A nanobody against a bacterial acylphosphatase

A glutamate stood out on this face of bacterial acylphosphatase, the only acidic residue in a patch of helices and loops lined with methionines, threonines and alanines. A nanobody directed at that patch was altered step by step, each variant being built on and compared with the best design so far, the incumbent. Nothing was measured experimentally: all structures and binding effects were computational predictions.

Target sequence: MKKRVHVFYSGRVQGVGFRMMAEETAHTLGVVGWVKNLRDRRVELVAEGEDGTLREFLDALHAGAMKNFIQQVEVSWSNASDTFNEFEIRYS

Starting nanobody: DVQLVESGGGLVQPGGSLRLSCAASESIVSKYMMAWYRQGPGEQRELVAVILRSGFPLYADSVKGRFTISRDNAKNMVYLLMSNLRPEDTAVYYCNRYPLPPWGQGTQVTVSS

Predicted starting complex, target first:
Amino acid sequence: MKKRVHVFYSGRVQGVGFRMMAEETAHTLGVVGWVKNLRDRRVELVAEGEDGTLREFLDALHAGAMKNFIQQVEVSWSNASDTFNEFEIRYS
Amino acid sequence: DVQLVESGGGLVQPGGSLRLSCAASESIVSKYMMAWYRQGPGEQRELVAVILRSGFPLYADSVKGRFTISRDNAKNMVYLLMSNLRPEDTAVYYCNRYPLPPWGQGTQVTVSS
């Protein structure tokens, strides 16, 4: 069943390769959506995919290479909108 | 699927150095993040290092300052230069595209006096 996750990341998450990491992880796992830097220094991410795949995606970001950069994570789950075709980095 | 062959492991004394190599069967090293993992005796697999497409490296805290991940896009190779090795670095080392689980046989590194 396809799900959607909306995530906000706080910590040392800008300027450390976080958005590129998210994009490449999504590409590898087959996840669609987007990620962007926010003006308040957070990173915002929206991802859609199968429930198990999304959990793998989040684990790779949260417990993997970026673990020591992330201080707080705010996660909201919902049903997929099925409106995305790729995973992209947004710049504003 | 892509085959990945790890090599360069061996027996080394504490304080020694080794360079591990990861040869990919296809031209993927420039297109994906690449990672080194390791699994010590009786331990769970852990991430050691990741190199982003841009070349930016990320390291586990336990190896930061001692290990260097790099790649050669023309040769389709990923490397891990390990310096100042310690007994706790003893493990089988594996490479793959991050975050995929390793599927090669790995290369054994043993740090022992």
């Amino acid at each position: 069943m396809k799900k959607r996750v909306h995530v906000f990341y706080s910590g040392r998450v800008q300027g450390v390769g976080f958005r590129m990491m998210a994009e490449e992880t999504a590409h590898t796992l087959g996840v669609v959506g987007w990620v962007k830097n926010l003006r308040d220094r957070r990173v915002e991410l929206v991802a859609e995919g199968e429930d198990g795949t999304l959990r793998e995606f989040l684990d790779a970001l949260h417990a993997g290479a970026m673990k020591n950069f992330i201080q707080q994570v705010e996660v909201s789950w919902s049903n997929a909108s099925d409106t995305f075709n790729e995973f992209e980095i947004r710049y504003s | 699927d892509v085959q990945l062959v790890e090599s360069g492991g061996g027996l080394v004394q504490p304080g020694g150095s080794l360079r591990l190599s990861c040869a990919a069967s296809e031209s993927i090293v420039s297109k994906y993040m690449m990672a080194w993992y390791r699994q010590g005796p009786g331990e769970q697999r852990e991430l050691v290092a990741v190199i982003l497409r841009s070349g930016f490296p990320l390291y586990a805290d336990s190896v930061k300052g001692r290990f260097t991940i790099s790649r050669d896009n023309a040769k389709n190779m990923v490397y891990l230069l390990m310096s100042n090795l310690r007994p706790e670095d003893t493990a089988v080392y594996y490479c793959n595209r991050y975050p995929l689980p390793p599927w090669g046989q790995g290369t054994q590194v043993t740090v022992s006096s």

Numbering ran sequentially along each chain, without an antibody scheme. Initially, the binder's CDR1 lay against the target helix bearing that glutamate, Glu24. CDR2 reached from Glu24 to the target's Ala65 and Phe69, while CDR3 lay near its Thr28 and Ala60.

Introduced into the binder's CDR2, Phe56Leu left predicted affinity about the same. Phenylalanine had only grazed target Val16, and leucine merely brushed Val16, Gly17 and Met20. Neither hydrophobic side chain seemed well engaged, and the starting design remained the incumbent.

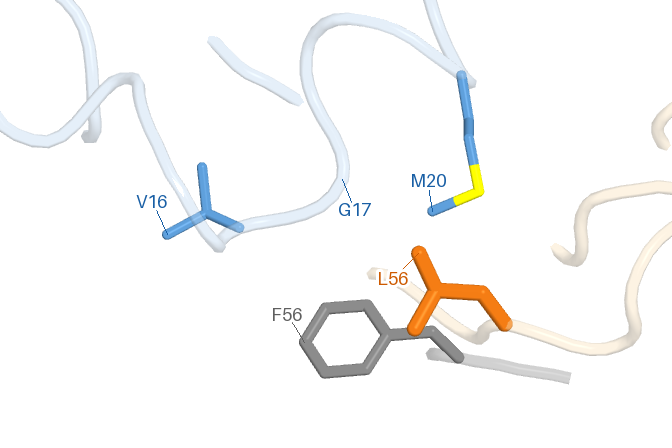
Phe56Leu beside target Val16, Gly17 and Met20, with the old side chain gray, the new one orange and target residues blue. Dashes in these pictures mark polar contacts in a single prediction; some don't hold up in repeat predictions, and the text doesn't count them.

With Tyr98His in CDR3, predicted affinity fell. Tyrosine had rested on target Met21 and Ala60 and hydrogen-bonded to the Ala60 backbone. The variant could not be placed reliably, but the shorter histidine plausibly lacked the reach for that bond. Tyr98 stayed.

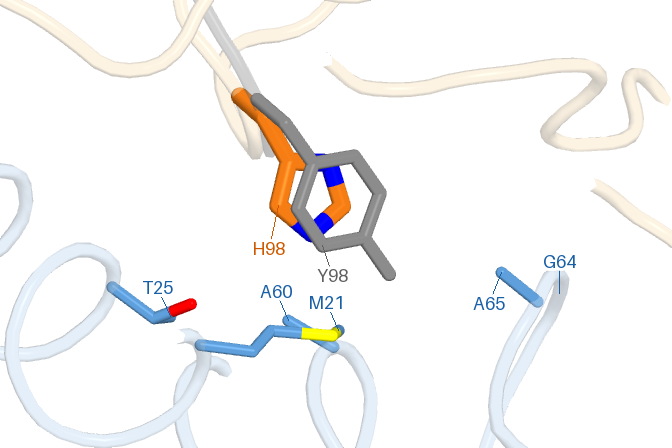
Tyr98His with target Met21, Ala60 and Ala65.

The modelled grip of the Arg53Thr variant tightened. In CDR2, arginine had formed a salt bridge with target Glu24. Threonine still lay against Glu24 but hydrogen-bonded to it through both side chain and backbone. Close bonding from a compact residue may have been worth more than an exposed charge pair on a flexible one. This variant became the incumbent.

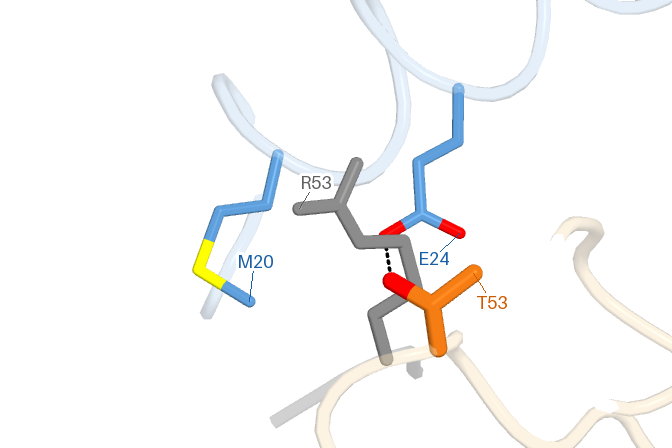
Arg53Thr with target Met20 and Glu24.

The next entry, Leu58Tyr in CDR2, was strongly favorable for predicted binding. Leucine had contacted only target Ala65 in the incumbent. Tyrosine also reached Met21 and Met66 and hydrogen-bonded to the Val16 backbone, suggesting a hydrophobic space with a polar partner at its far end. The binder's Tyr32 also settled onto target His27 and Thr28, and its Tyr98 traded packing on Ala60 for a bond to the Ala65 backbone. Tyr58 was carried forward.

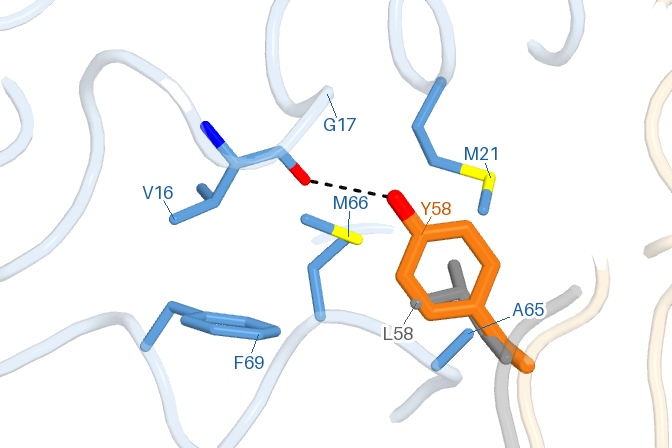
Leu58Tyr with target Val16, Met21, Ala65 and Met66.

Against the target, the variant combining Thr53Arg, Tyr58Gly and Pro101Lys was predicted to perform far worse than the incumbent. Arginine restored the salt bridge in place of threonine's bonds to target Glu24, and glycine kept only a trace of contact with Ala65. Position 101 in CDR3 had no persistent contact either way. Removing both earlier gains probably explained the loss, and the set was discarded.

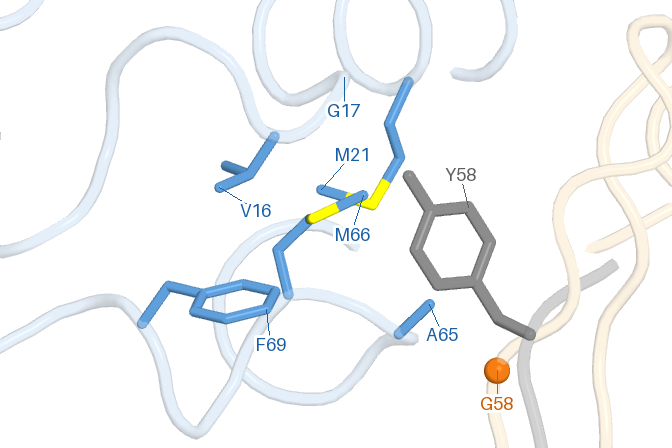
Tyr58Gly with target Val16, Met21, Ala65 and Met66.

With Tyr32Val, Thr53Gly and Leu100Phe together, computed binding fell far short of the incumbent's. Valine in CDR1 lost target His27 and Thr28, and glycine kept only its backbone bond to Glu24. Phenylalanine in CDR3 added target Leu29 to its Thr28 contact, but the neighboring Pro99 lost Thr25 and Thr28. No single substitution could be blamed, and none was kept.

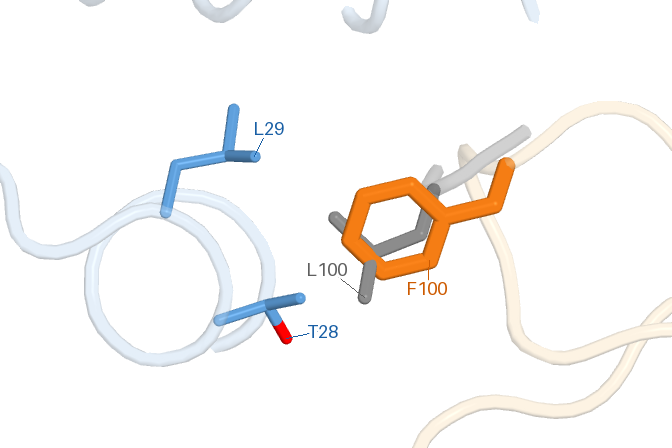
Leu100Phe with target Thr28 and Leu29.

Introduced together, Thr53His, Tyr98Phe and Pro99Val severely compromised predicted affinity. No dependable pose emerged. The set removed hydroxyls from binder positions 53 and 98, along with a proline that had nestled among target Thr25, Thr28, Leu29 and Ala60. Any of these might have mattered, and the incumbent stood.

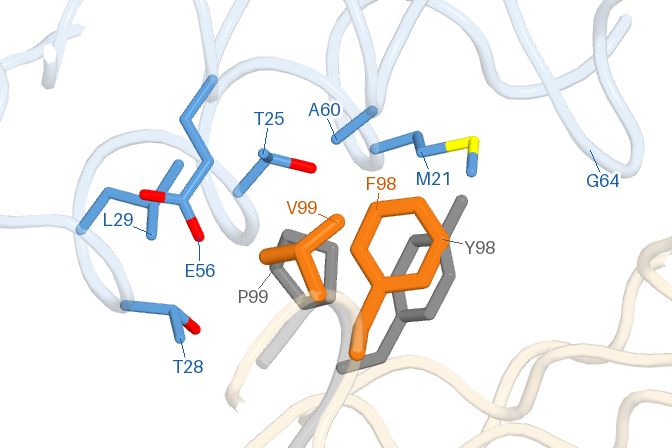
Tyr98Phe and Pro99Val with target Met21, Thr25, Thr28, Leu29 and Ala60.

With Leu52Phe in CDR2, predicted affinity dropped. Leucine had leaned on target Glu24, whereas phenylalanine lay on Met20 and Met21. Aromatic rings often suit methionine, but the binder's Tyr58 lost its Val16 bond and its hold on Met21 and Met66. The added bulk seemingly displaced a more valuable neighbor, so Leu52 stayed.

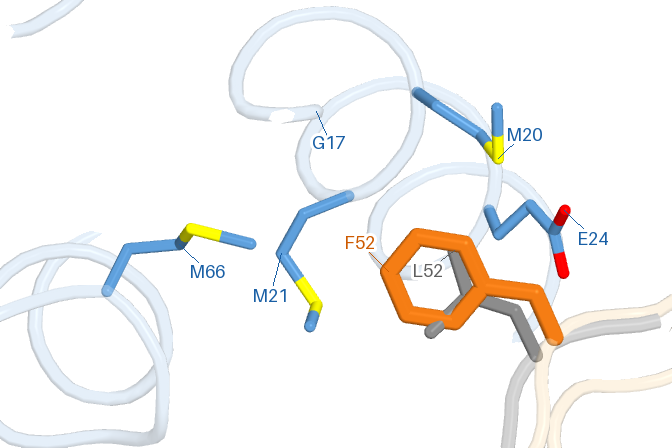
Leu52Phe with target Met20, Met21, Glu24 and Met66.

The modelled grip of the Thr53Tyr variant loosened sharply. Tyrosine retained the packing and the backbone bond to target Glu24 but lost the side-chain bond. Both residues carry a hydroxyl, yet tyrosine presumably held it too far out to serve this glutamate. Thr53 was retained.

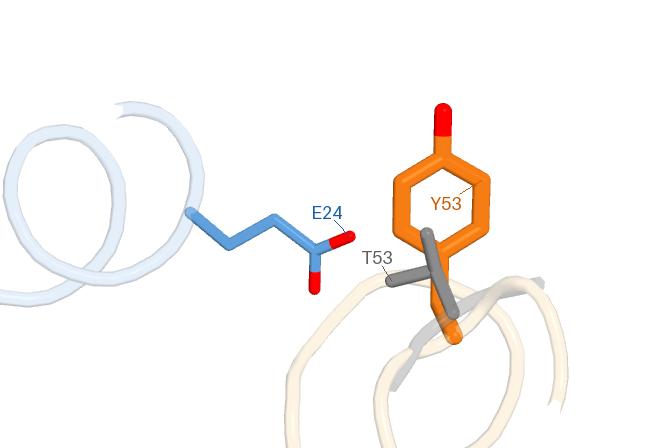
Thr53Tyr with target Glu24.

The combination of Tyr32Asn, Thr53His and Pro99Tyr was strongly unfavorable for predicted binding. The original residues had engaged target His27 and Thr28, Glu24, and the surface around Leu29, respectively. With no trustworthy model of the new contacts, the cause remained open, and the set was dropped.

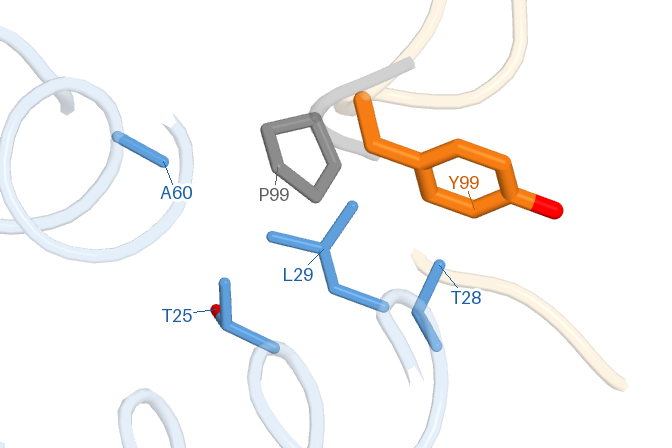
Pro99Tyr with target Thr25, Thr28, Leu29 and Ala60.

The variant carrying Pro99Gly, Leu100Gly and Pro101Lys was predicted to perform far worse than the incumbent. Its placement was uncertain. Glycines would strip away the side chains that had covered target Thr28 and its surroundings, and losing both prolines probably made CDR3 more flexible. The incumbent stood.

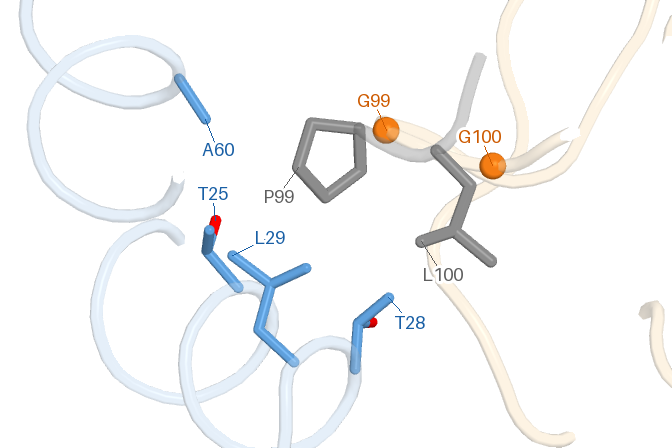
Pro99Gly and Leu100Gly with target Thr25, Thr28, Leu29 and Ala60.

The Tyr98Leu variant's computed binding underperformed the incumbent's. Leucine lay on target Thr28 and Leu29, giving up tyrosine's Met21 contact and its bonds to Thr28 and the Ala60 and Ala65 backbones. The binder's Tyr58 also lost Val16, Ala65 and Met66. Taken with the histidine result, this suggested that position 98 needed both length and a polar tip. Tyr98 stayed.

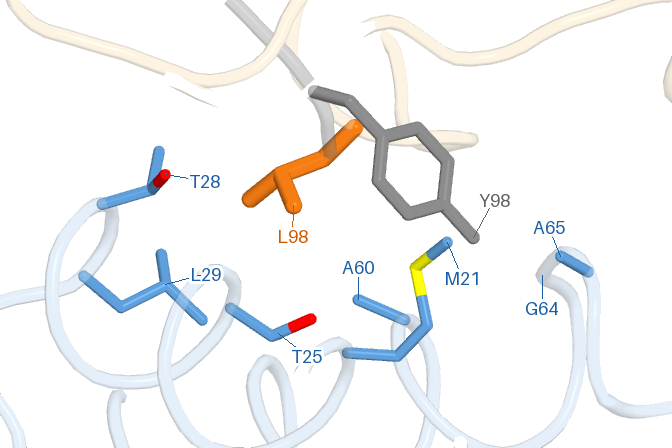
Tyr98Leu with target Met21, Thr28, Leu29, Ala60 and Ala65.

Introduced alone, Leu100Val compromised predicted affinity. Leucine had rested on target Thr28, which the shorter valine apparently could not reach consistently. The binder's Tyr32 and Tyr98 lost their contacts with that threonine too, and Leu100 was kept.

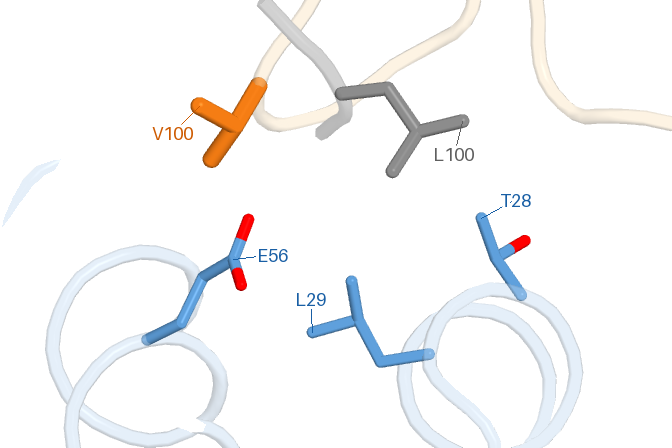
Leu100Val with target Thr28 and Leu29.

With Tyr98Lys, Pro99Ala and Leu100Tyr, predicted affinity fell steeply. This rewrote the CDR3 stretch that had spanned target Met21, Thr28 and Ala60, and no convincing pose resulted. A charge may have suited that largely nonpolar surface poorly, but its effect was not isolated. None was adopted.

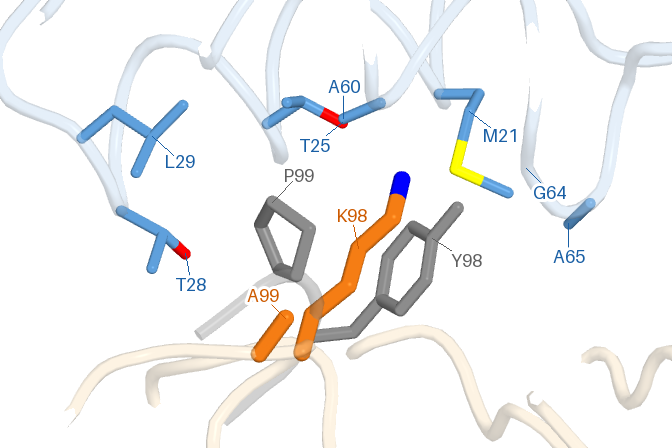
Tyr98Lys and Pro99Ala, laid onto the earlier design's pose, with target Met21, Thr28 and Ala60.

The modelled grip of the Tyr58Ser variant loosened greatly. Serine contacted only target Ala65, forfeiting the methionines and the Val16 bond, while the binder's Tyr32 came away from His27 and Thr28. A hydroxyl seemed of little use without the ring to position it. Tyr58 remained.

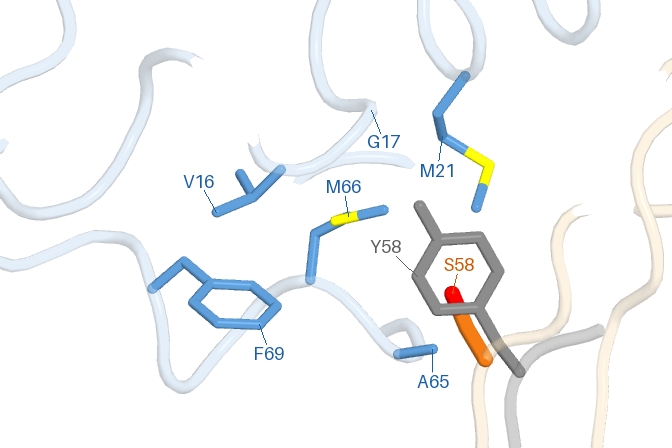
Tyr58Ser with target Val16, Met21, Ala65 and Met66.

The CDR2 set Ser54Val, Phe56Tyr and Pro57Lys was favorable for predicted binding. None of these positions had held lasting contact in the incumbent. Now valine met target Met20 and tyrosine covered Gly17 and Met20, while lysine remained unengaged. The binder's Leu52 gained target Met21 and its Tyr58 gained Phe69, although Tyr98 lost its bond to Thr28. Burying Met20 was a plausible explanation, but the credit belonged to the set, which formed the new incumbent.

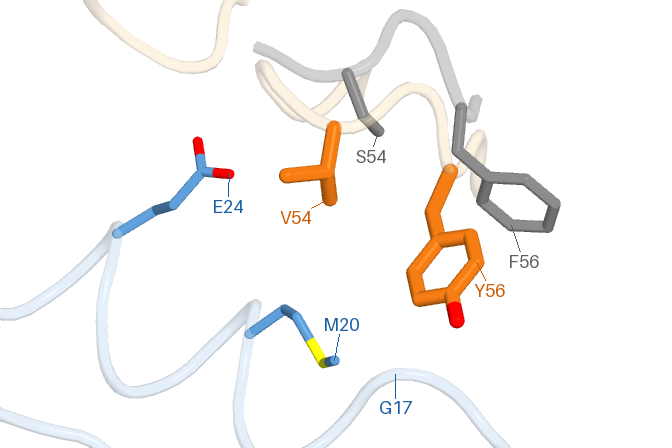
Ser54Val and Phe56Tyr with target Gly17, Met20 and Glu24.

The variant with Tyr32Ser, Val54Met and Tyr56Leu was predicted to perform far worse than that incumbent. It replaced residues covering target His27 and Thr28 on one side and Gly17 and Met20 on the other. No reliable pose showed which change mattered, and all were rejected.

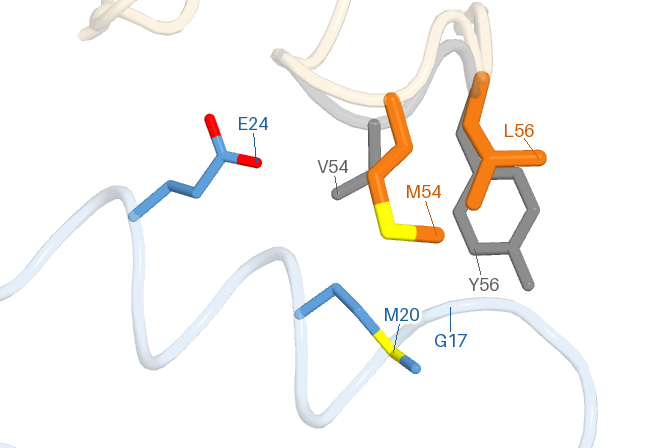
Tyr56Leu and Val54Met, laid onto the earlier design's pose, with target Gly17, Met20 and Glu24.

The Tyr58Val variant's computed binding lagged far behind the incumbent's. Valine touched target Ala65 but lost Met21, Met66, Phe69 and the Val16 bond, and the binder's Val54 slipped off Met20. Like leucine and serine, it apparently lacked tyrosine's reach, so Tyr58 stayed.

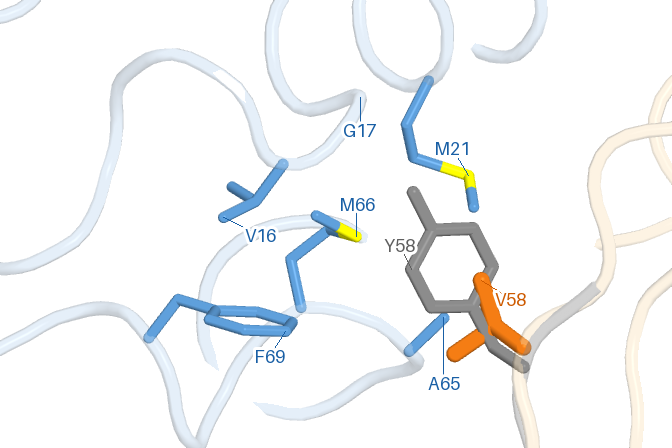
Tyr58Val with target Val16, Met21, Ala65, Met66 and Phe69.

The best design overall carried Arg53Thr, Ser54Val, Phe56Tyr, Pro57Lys and Leu58Tyr. It was predicted to bind far better than the starting nanobody, with a confidently modelled interface.

Final nanobody: DVQLVESGGGLVQPGGSLRLSCAASESIVSKYMMAWYRQGPGEQRELVAVILTVGYKYYADSVKGRFTISRDNAKNMVYLLMSNLRPEDTAVYYCNRYPLPPWGQGTQVTVSS

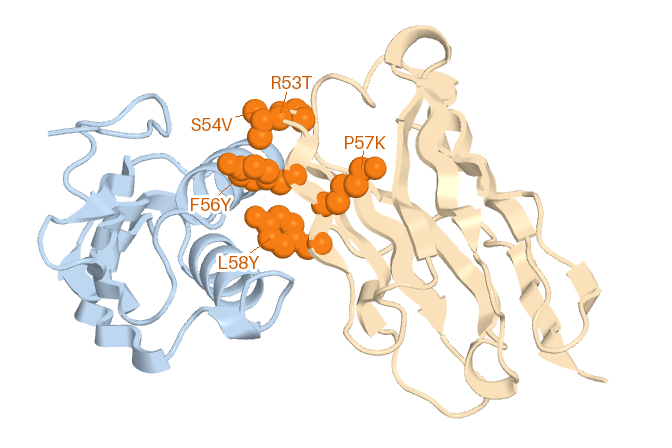
The final complex, with the target pale blue, the binder pale orange and side chains that differ from the start as orange spheres.

Above all, the predictions favored tyrosines at binder positions 58 and 98, with rings against target Met21 and hydroxyls able to reach target backbone: Val16 for the former, Ala60 and Ala65 for the latter. At position 53 they favored a compact threonine bonded to Glu24 over arginine or tyrosine. Around this core they preferred leucine at 52 and at 100, the latter covering target Thr28. Binder Val54 and Tyr56 over target Met20, Tyr32 over His27 and Thr28, and Pro99 beside Leu29 were supported only by grouped substitutions. Binder Met33 and Leu47 also made contact but were never varied.

The changes to avoid, by these predictions, were shortening either core tyrosine or Leu100, adding bulk at 52 or 53, and replacing several CDR3 residues at once. The modelled target favored close nonpolar packing combined with well-placed neutral hydrogen bonds, even at its glutamate.